A methionine on a short helix, flanked by isoleucines and basic residues and followed by a loop, marks this site on a bacterial thioredoxin-like fold domain-containing protein. The binder is a nanobody, numbered sequentially along its chain rather than by an antibody scheme. All structures and binding effects here are computed estimates, which only experiments could confirm.

Target: MEIKILGTGCSNCKKLEANTKEAVKELNVDAQIIKVEDIRDIMKYGVMRTPAIVINEKVKMFGKVCTVDEIKKYISDEK

Starting nanobody: QVQLVESGGGLVQAGDSLRLSCAASGRIDSSYHMAWFRQAPGKEREFVAAINWGTGDTYYADSVRGRFTISKDNAKNTVNLRMNSLKSEDTAIYYCAAIALVRDRRTGERELTGYWGQGTQVTVSS

Predicted structure:
Amino acid sequence: MEIKILGTGCSNCKKLEANTKEAVKELNVDAQIIKVEDIRDIMKYGVMRTPAIVINEKVKMFGKVCTVDEIKKYISDEK
Amino acid sequence: QVQLVESGGGLVQAGDSLRLSCAASGRIDSSYHMAWFRQAPGKEREFVAAINWGTGDTYYADSVRGRFTISKDNAKNTVNLRMNSLKSEDTAIYYCAAIALVRDRRTGERELTGYWGQGTQVTVSS
């Protein structure tokens, strides 16, 4: 499972990454968390605001910092 | 705030060419990429092409490379997509997008801000 955090390293992007790490830990899933920071790579996902979370190439949310519980749901939907 | 209006869509036959235009309201400067996306029925919106407004550098999805050409007209504040050798799989609603990565002066952080147009239908019959 690949989880991508789209963003330019802003504080909200770091918070989303931290919440994602916590969600992965709580679910005890085998997931690789990847940061995508180049605008050319980010825009190809079609998101209009960062941060965004992408799981297995599917955009789950953009433009907000998802809570740990929300991310756990997105991860579970991909199992 | 940027508003985008696409035009030039229509019904064509496979092998035909078509030119889409996207007029932007508001200032488009060197911090922007202008892009085209498309969404076929039952599929997710996918990237087609982009142009860096500042440098003029162009970027294409593999499925359209060599057939589509993105270009800009600074005077008209427009981006164009010339589509040659159209195939039935090119049938979609085509959306213009304006995407900027702007530095917040207070935090020093860069944030992505983007805008969609309303879309224009392109239908390619065999």

At the start, binder H33, A50 and I99 surround that methionine, target M43, while CDR3 runs along the target's M48–T50 loop and reaches C10 and S11. Each variant carries swaps in the nanobody and is compared with the parent, the best design so far.

## Variant 1: positions 59 and 112

Y to H at position 59, with L to F at position 112, ranks lower than the starting design. H59 still lies against target R40. F112 keeps the leucine's contacts and adds target M43 and V47, but binder I99 loses target M48. The ring may crowd its neighbor, though either swap could be responsible.

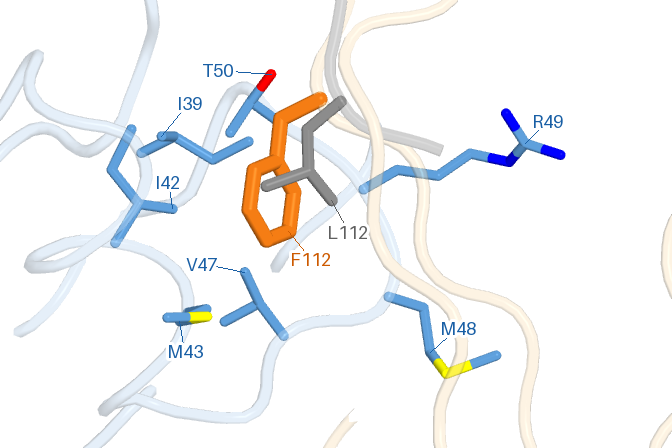
L to F at position 112 near target I39, I42, M43 and T50, with the old side chain gray, the new one orange and target residues blue. Each close-up shows one of several predicted models, with close polar atoms joined by dashes; some don't hold up in repeat predictions, and the text doesn't count them.

## Variant 2: positions 52 and 99

N to D at position 52 and I to F at position 99 score about level with the parent, which stays. Position 52, in CDR2, has no steady target contact in either form. F99 holds target M43 but lets go of M48, while binder E111 gains a hydrogen bond to target N12, so gains and losses may cancel.

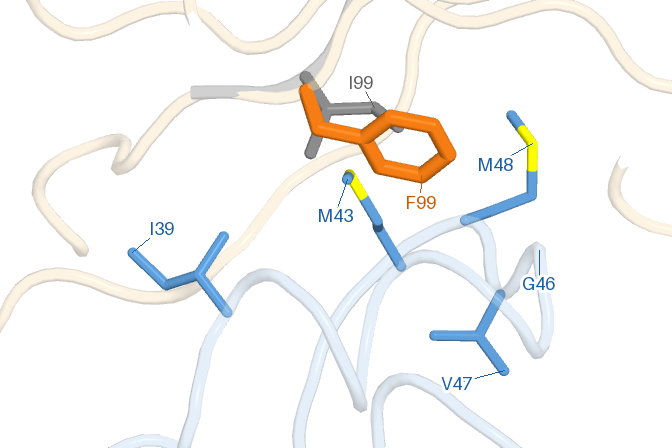
I to F at position 99 beside target M43 and M48.

## Variant 3: positions 99, 112 and 114

Three CDR3 swaps, I to F at position 99, L to I at position 112 and G to S at position 114, are together computed to be favorable. F99 covers target M43 and G46. I112 trades target M48 and R49 for T8, keeping I39, I42 and hydrogen bonding to T50. S114 retains the backbone pairing with target M48 and adds a hydrogen bond to the V47 backbone, plausibly securing the loop. The credit is shared, and all three enter the parent.

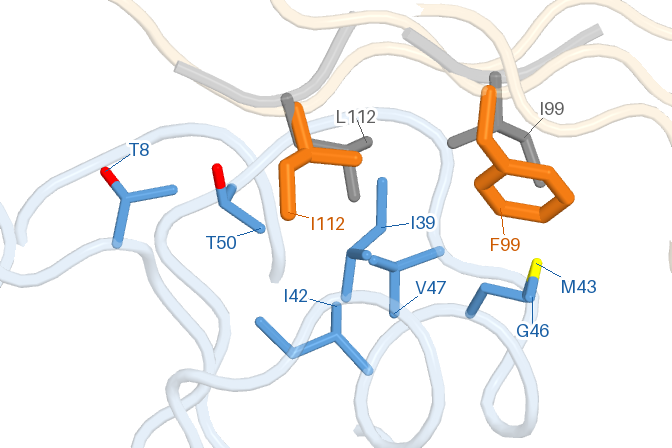
L to I at position 112 and I to F at position 99, with target T8, I39, I42, M43, G46 and T50.

## Variant 4: position 111

E to D at position 111 leaves the ranking essentially unchanged and is not kept. The shorter acid loses the hydrogen bond to target N12 and only grazes C10, R49 and T50, suggesting that this bond contributes little.

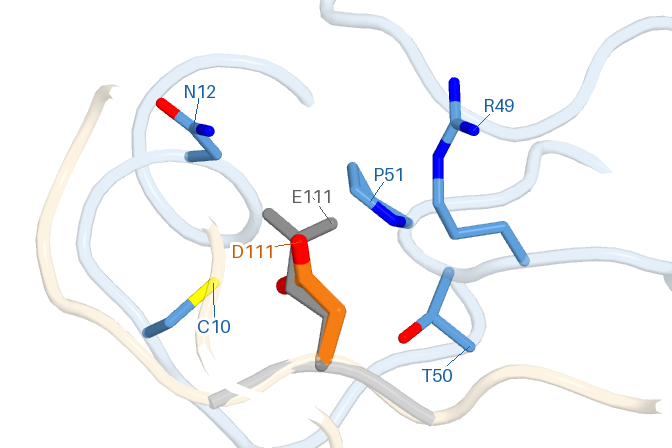
E to D at position 111 near target C10, N12 and R49.

## Variant 5: position 113

T to V at position 113 is expected to enhance affinity and joins the parent. Threonine only brushes target M48 and R49, whereas valine, with a methyl in place of the hydroxyl, rests on R49. Binder E111 now also leans on that arginine and forms a salt bridge with it. The arginine's hydrocarbon stem probably suits a nonpolar neighbor.

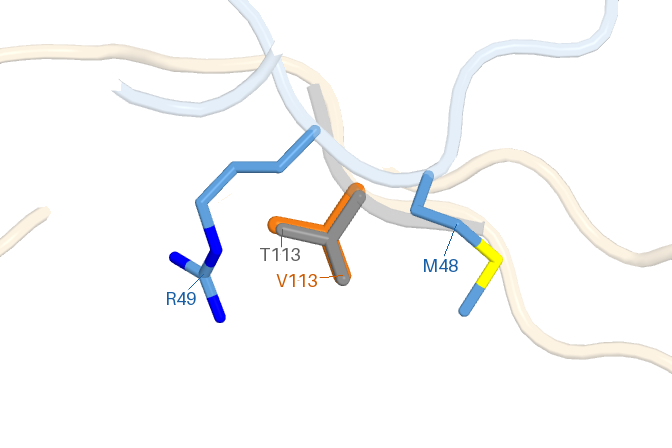
T to V at position 113 beside target M48 and R49.

## Variant 6: position 33

H to I at position 33, in CDR1, scores below the parent. Isoleucine keeps target I39 and M43 and adds R40, but framework R45 of the binder loses a hydrogen bond to the target's G46 backbone. The branched chain may seat the nanobody differently from the flat histidine ring.

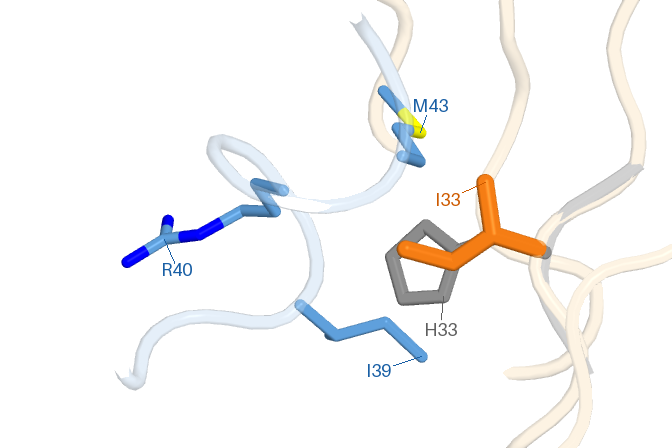
H to I at position 33 with target I39, R40 and M43.

## Variant 7: positions 112 and 114

I to T at position 112, paired with S to Y at position 114, ranks far lower. The complex cannot be modelled with confidence, so the new contacts are unknown. Threonine may be too polar for target I39 and I42, or tyrosine too large where serine meets the target backbone.

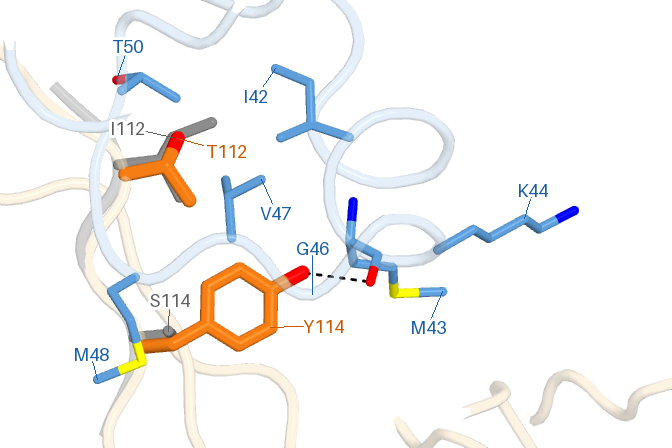
I to T at position 112 and S to Y at position 114, with target I42, V47, M48 and T50.

## Variant 8: positions 99, 112 and 113

F to W at position 99, I to V at position 112 and V to G at position 113 are computed to be strongly unfavorable. W99 adds target V47, but V112 no longer reaches T8, and both G113 and binder E111 lose their packing on target R49. Thinner packing along CDR3 may outweigh new contacts elsewhere, including hydrogen bonds to target N12.

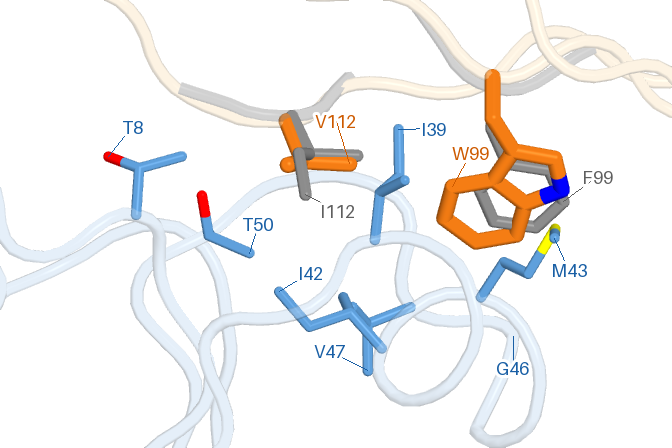
I to V at position 112 and F to W at position 99, with target T8, I39, I42, M43 and V47.

## Variant 9: positions 50, 109 and 111

With A to S at position 50, E to H at position 109 and E to N at position 111, the design scores far below the parent. S50 sets a hydroxyl beside nonpolar target M43. H109 keeps a hydrogen bond to target S11 but loses the one to its backbone. N111 gives up both packing and the salt bridge with target R49. Any of these could contribute.

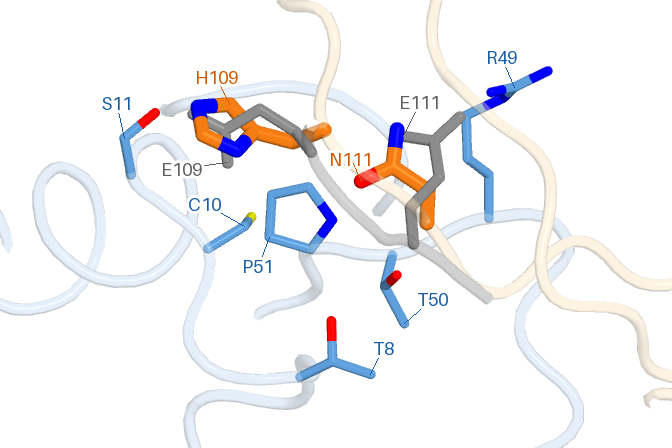
E to H at position 109 and E to N at position 111, near target C10, S11 and R49.

## Variant 10: positions 33, 112 and 113

H to I at position 33, I to L at position 112 and V to Y at position 113 rank much lower, with no reliable binding arrangement. The swap at 33 is already unfavorable alone, and the other two may disturb the fit against target I39, I42 and R49.

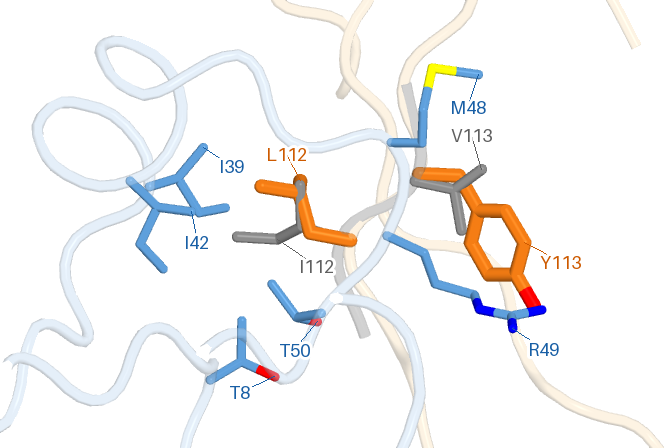
I to L at position 112 and V to Y at position 113, with target I39, I42, R49 and T50.

## Variant 11: position 110

R to S at position 110 is computed to be neutral, so the parent stays. Both residues hydrogen-bond to target T8 through their backbone, which probably explains why the long side chain is dispensable. Serine also touches T8, without evident benefit.

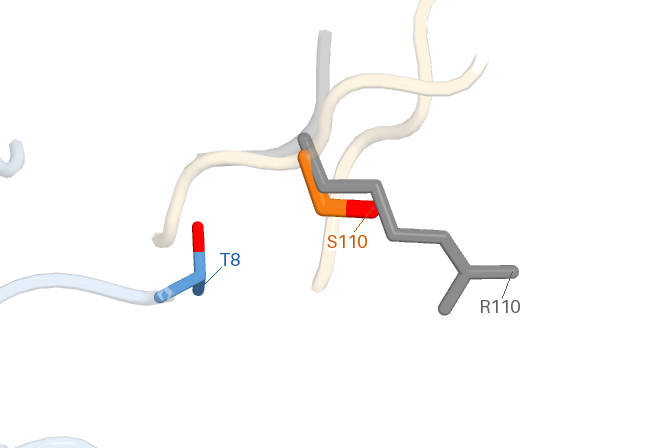
R to S at position 110 beside target T8.

## Variant 12: positions 59, 112 and 114

The combination of Y to H at position 59, I to L at position 112 and S to E at position 114 is expected to reduce affinity sharply. No dependable model of the complex emerges. Glutamate may fit poorly where serine bonds to the target's V47 backbone, but its effect is not isolated.

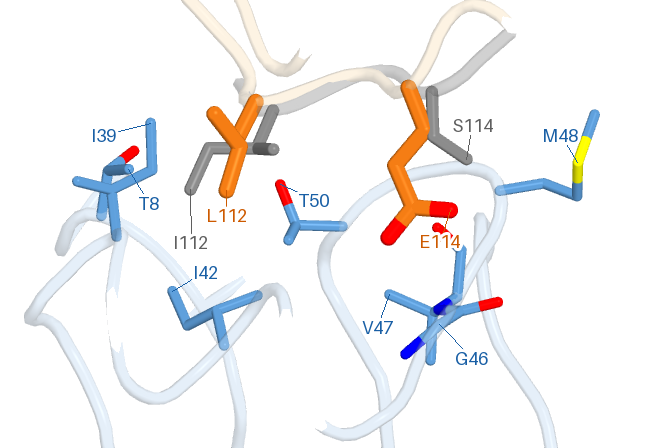
I to L at position 112 and S to E at position 114, with target I39, I42, V47 and M48.

## Variant 13: positions 33, 109 and 112

H to I at position 33, E to D at position 109 and I to L at position 112 score well below the parent. D109 preserves the hydrogen bonds to target S11. However, I33 hardly reaches target I39 and M43, L112 loses T8, and binder F37 leaves target G46, which points to looser packing as the cause.

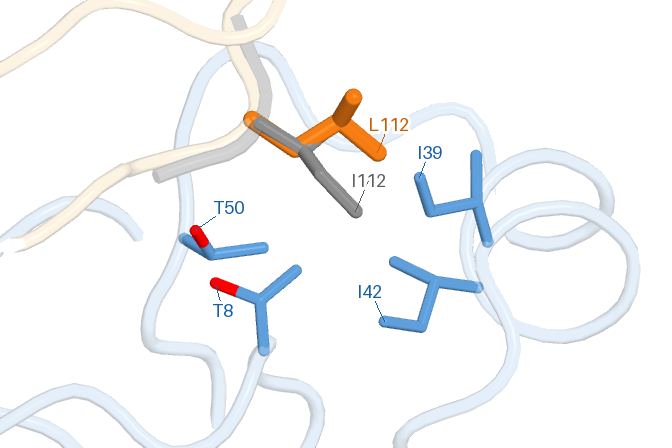
I to L at position 112 among target T8, I39, I42 and T50.

## Variant 14: positions 33, 109 and 110

H to I at position 33, E to D at position 109 and R to E at position 110 are computed to be unfavorable. All three positions keep their contacts, though binder E111 stops packing on target R49. The contacts explain little, and the swap at 33 could account for the drop.

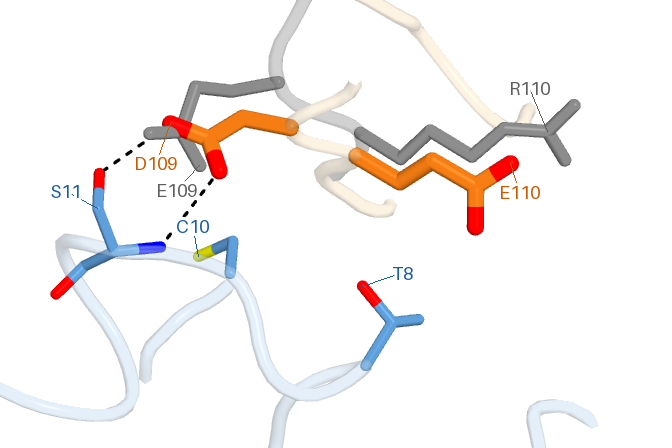
E to D at position 109 and R to E at position 110, with target T8, C10 and S11.

## Variant 15: position 99

F to K at position 99 ranks far lower and leaves the binding geometry uncertain. Phenylalanine lies over target M43 and G46, a patch that probably cannot compensate for burying a charge.

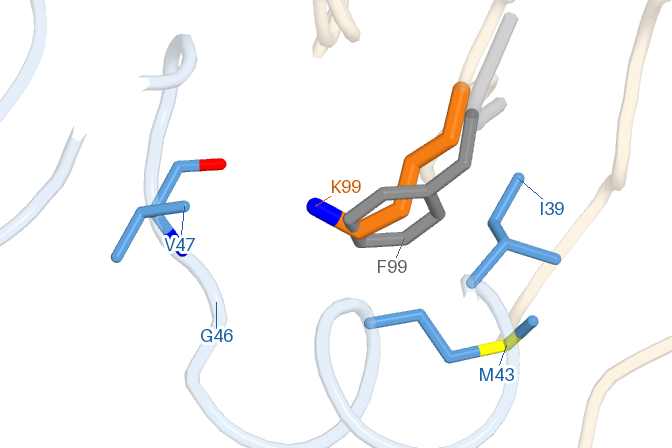
F to K at position 99 near target M43 and G46.

## Variant 16: positions 50, 99 and 109

A to I at position 50, F to L at position 99 and E to I at position 109 are expected to reduce affinity greatly. The complex has no trustworthy model. I50 may crowd target M43, L99 lacks the ring that covers it, and I109 has no side-chain group to hydrogen-bond with target S11.

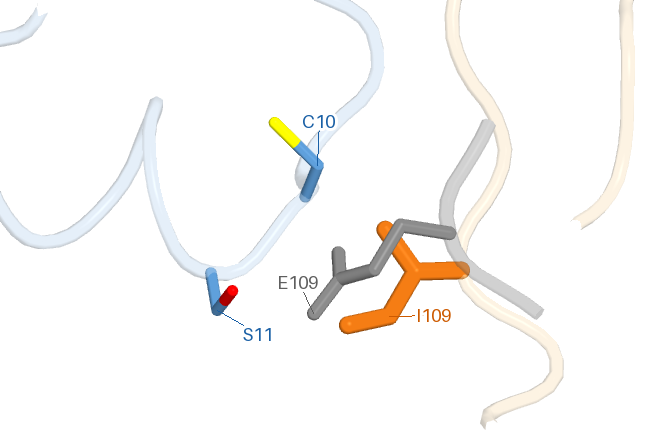
E to I at position 109 beside target C10 and S11.

## Variant 17: positions 59 and 99

Y to R at position 59 plus F to S at position 99 scores far below the parent, and the nanobody cannot be placed confidently. Arginine would bring positive charge toward target R40, while serine would probably leave M43 less covered.

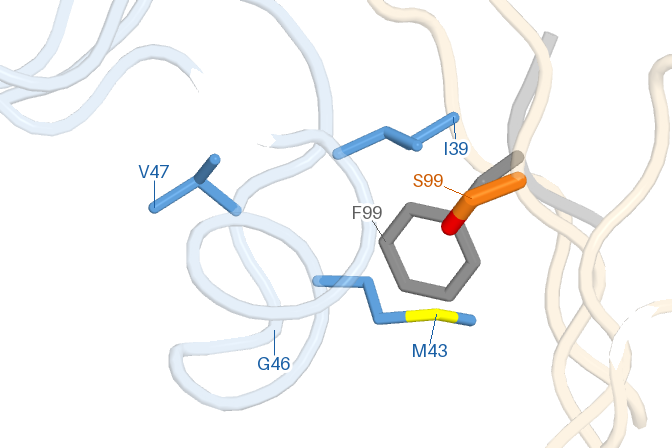
F to S at position 99 near target M43 and G46.

## Variant 18: positions 59 and 111

Y to M at position 59 and E to L at position 111 rank higher, and both are carried forward. Tyrosine contacts only target R40, whereas flexible methionine also reaches M43 and K44. L111 stays against target R49 without the salt bridge, and binder H33 loses target I39. Nonpolar packing on the stems of basic residues may drive the gain, though neither swap is tested alone.

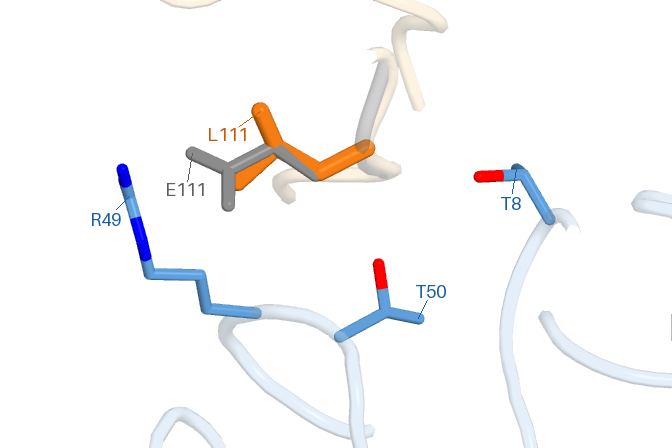
E to L at position 111 with target T8, R49 and T50.

## Variant 19: positions 101, 110 and 114

L to P at position 101, R to N at position 110 and S to Y at position 114 are computed to be highly unfavorable, with no credible bound structure. L101 only skims target T8, but proline could reshape CDR3. Tyrosine at 114 again accompanies a large drop, as in variant 7, hinting at limited room.

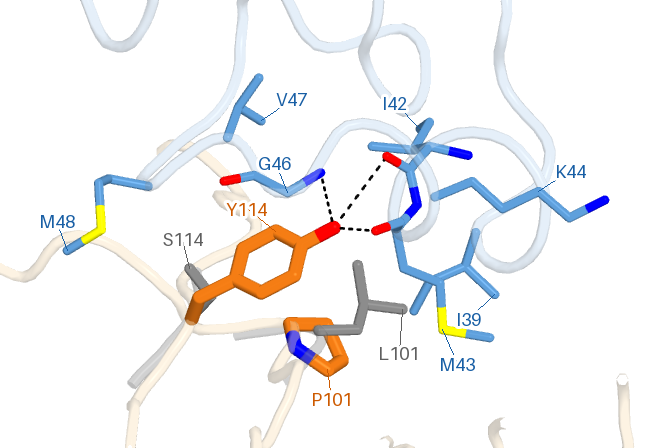
S to Y at position 114 and L to P at position 101, near target I42, V47 and M48.

## The resulting design

Variant 18 is the best overall. It carries M59, F99, L111, I112, V113 and S114, ranks far above the start and has a confidently predicted interface.

Final nanobody: QVQLVESGGGLVQAGDSLRLSCAASGRIDSSYHMAWFRQAPGKEREFVAAINWGTGDTMYADSVRGRFTISKDNAKNTVNLRMNSLKSEDTAIYYCAAFALVRDRRTGERLIVSYWGQGTQVTVSS

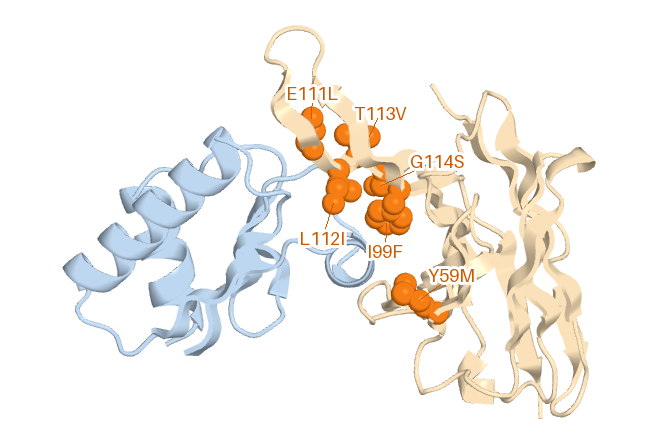
The whole final complex, with the target pale blue, the binder pale orange and side chains that differ from the start as orange spheres.

Around target M43, the predictions favor binder H33, a small A50, F99 and a flexible, nonpolar M59 that also spans target R40 and K44. Framework F37, F47 and W116 cover the adjoining surface. In CDR3, they favor I112 against target T8, I39 and I42, with hydrogen bonds to T50, and a small S114 bonding to the target's V47–M48 backbone. Target R49 appears to suit aliphatic partners at binder 111 and 113, with no need for a salt bridge. Binder E109 supplies hydrogen bonds to target S11, while position 110 accepts either arginine or serine.

The predictions argue against lysine at binder position 99 and isoleucine at 33. Less certainly, since these swaps come only in combination, they also disfavor large residues at 114 and replacing the isoleucine at 112.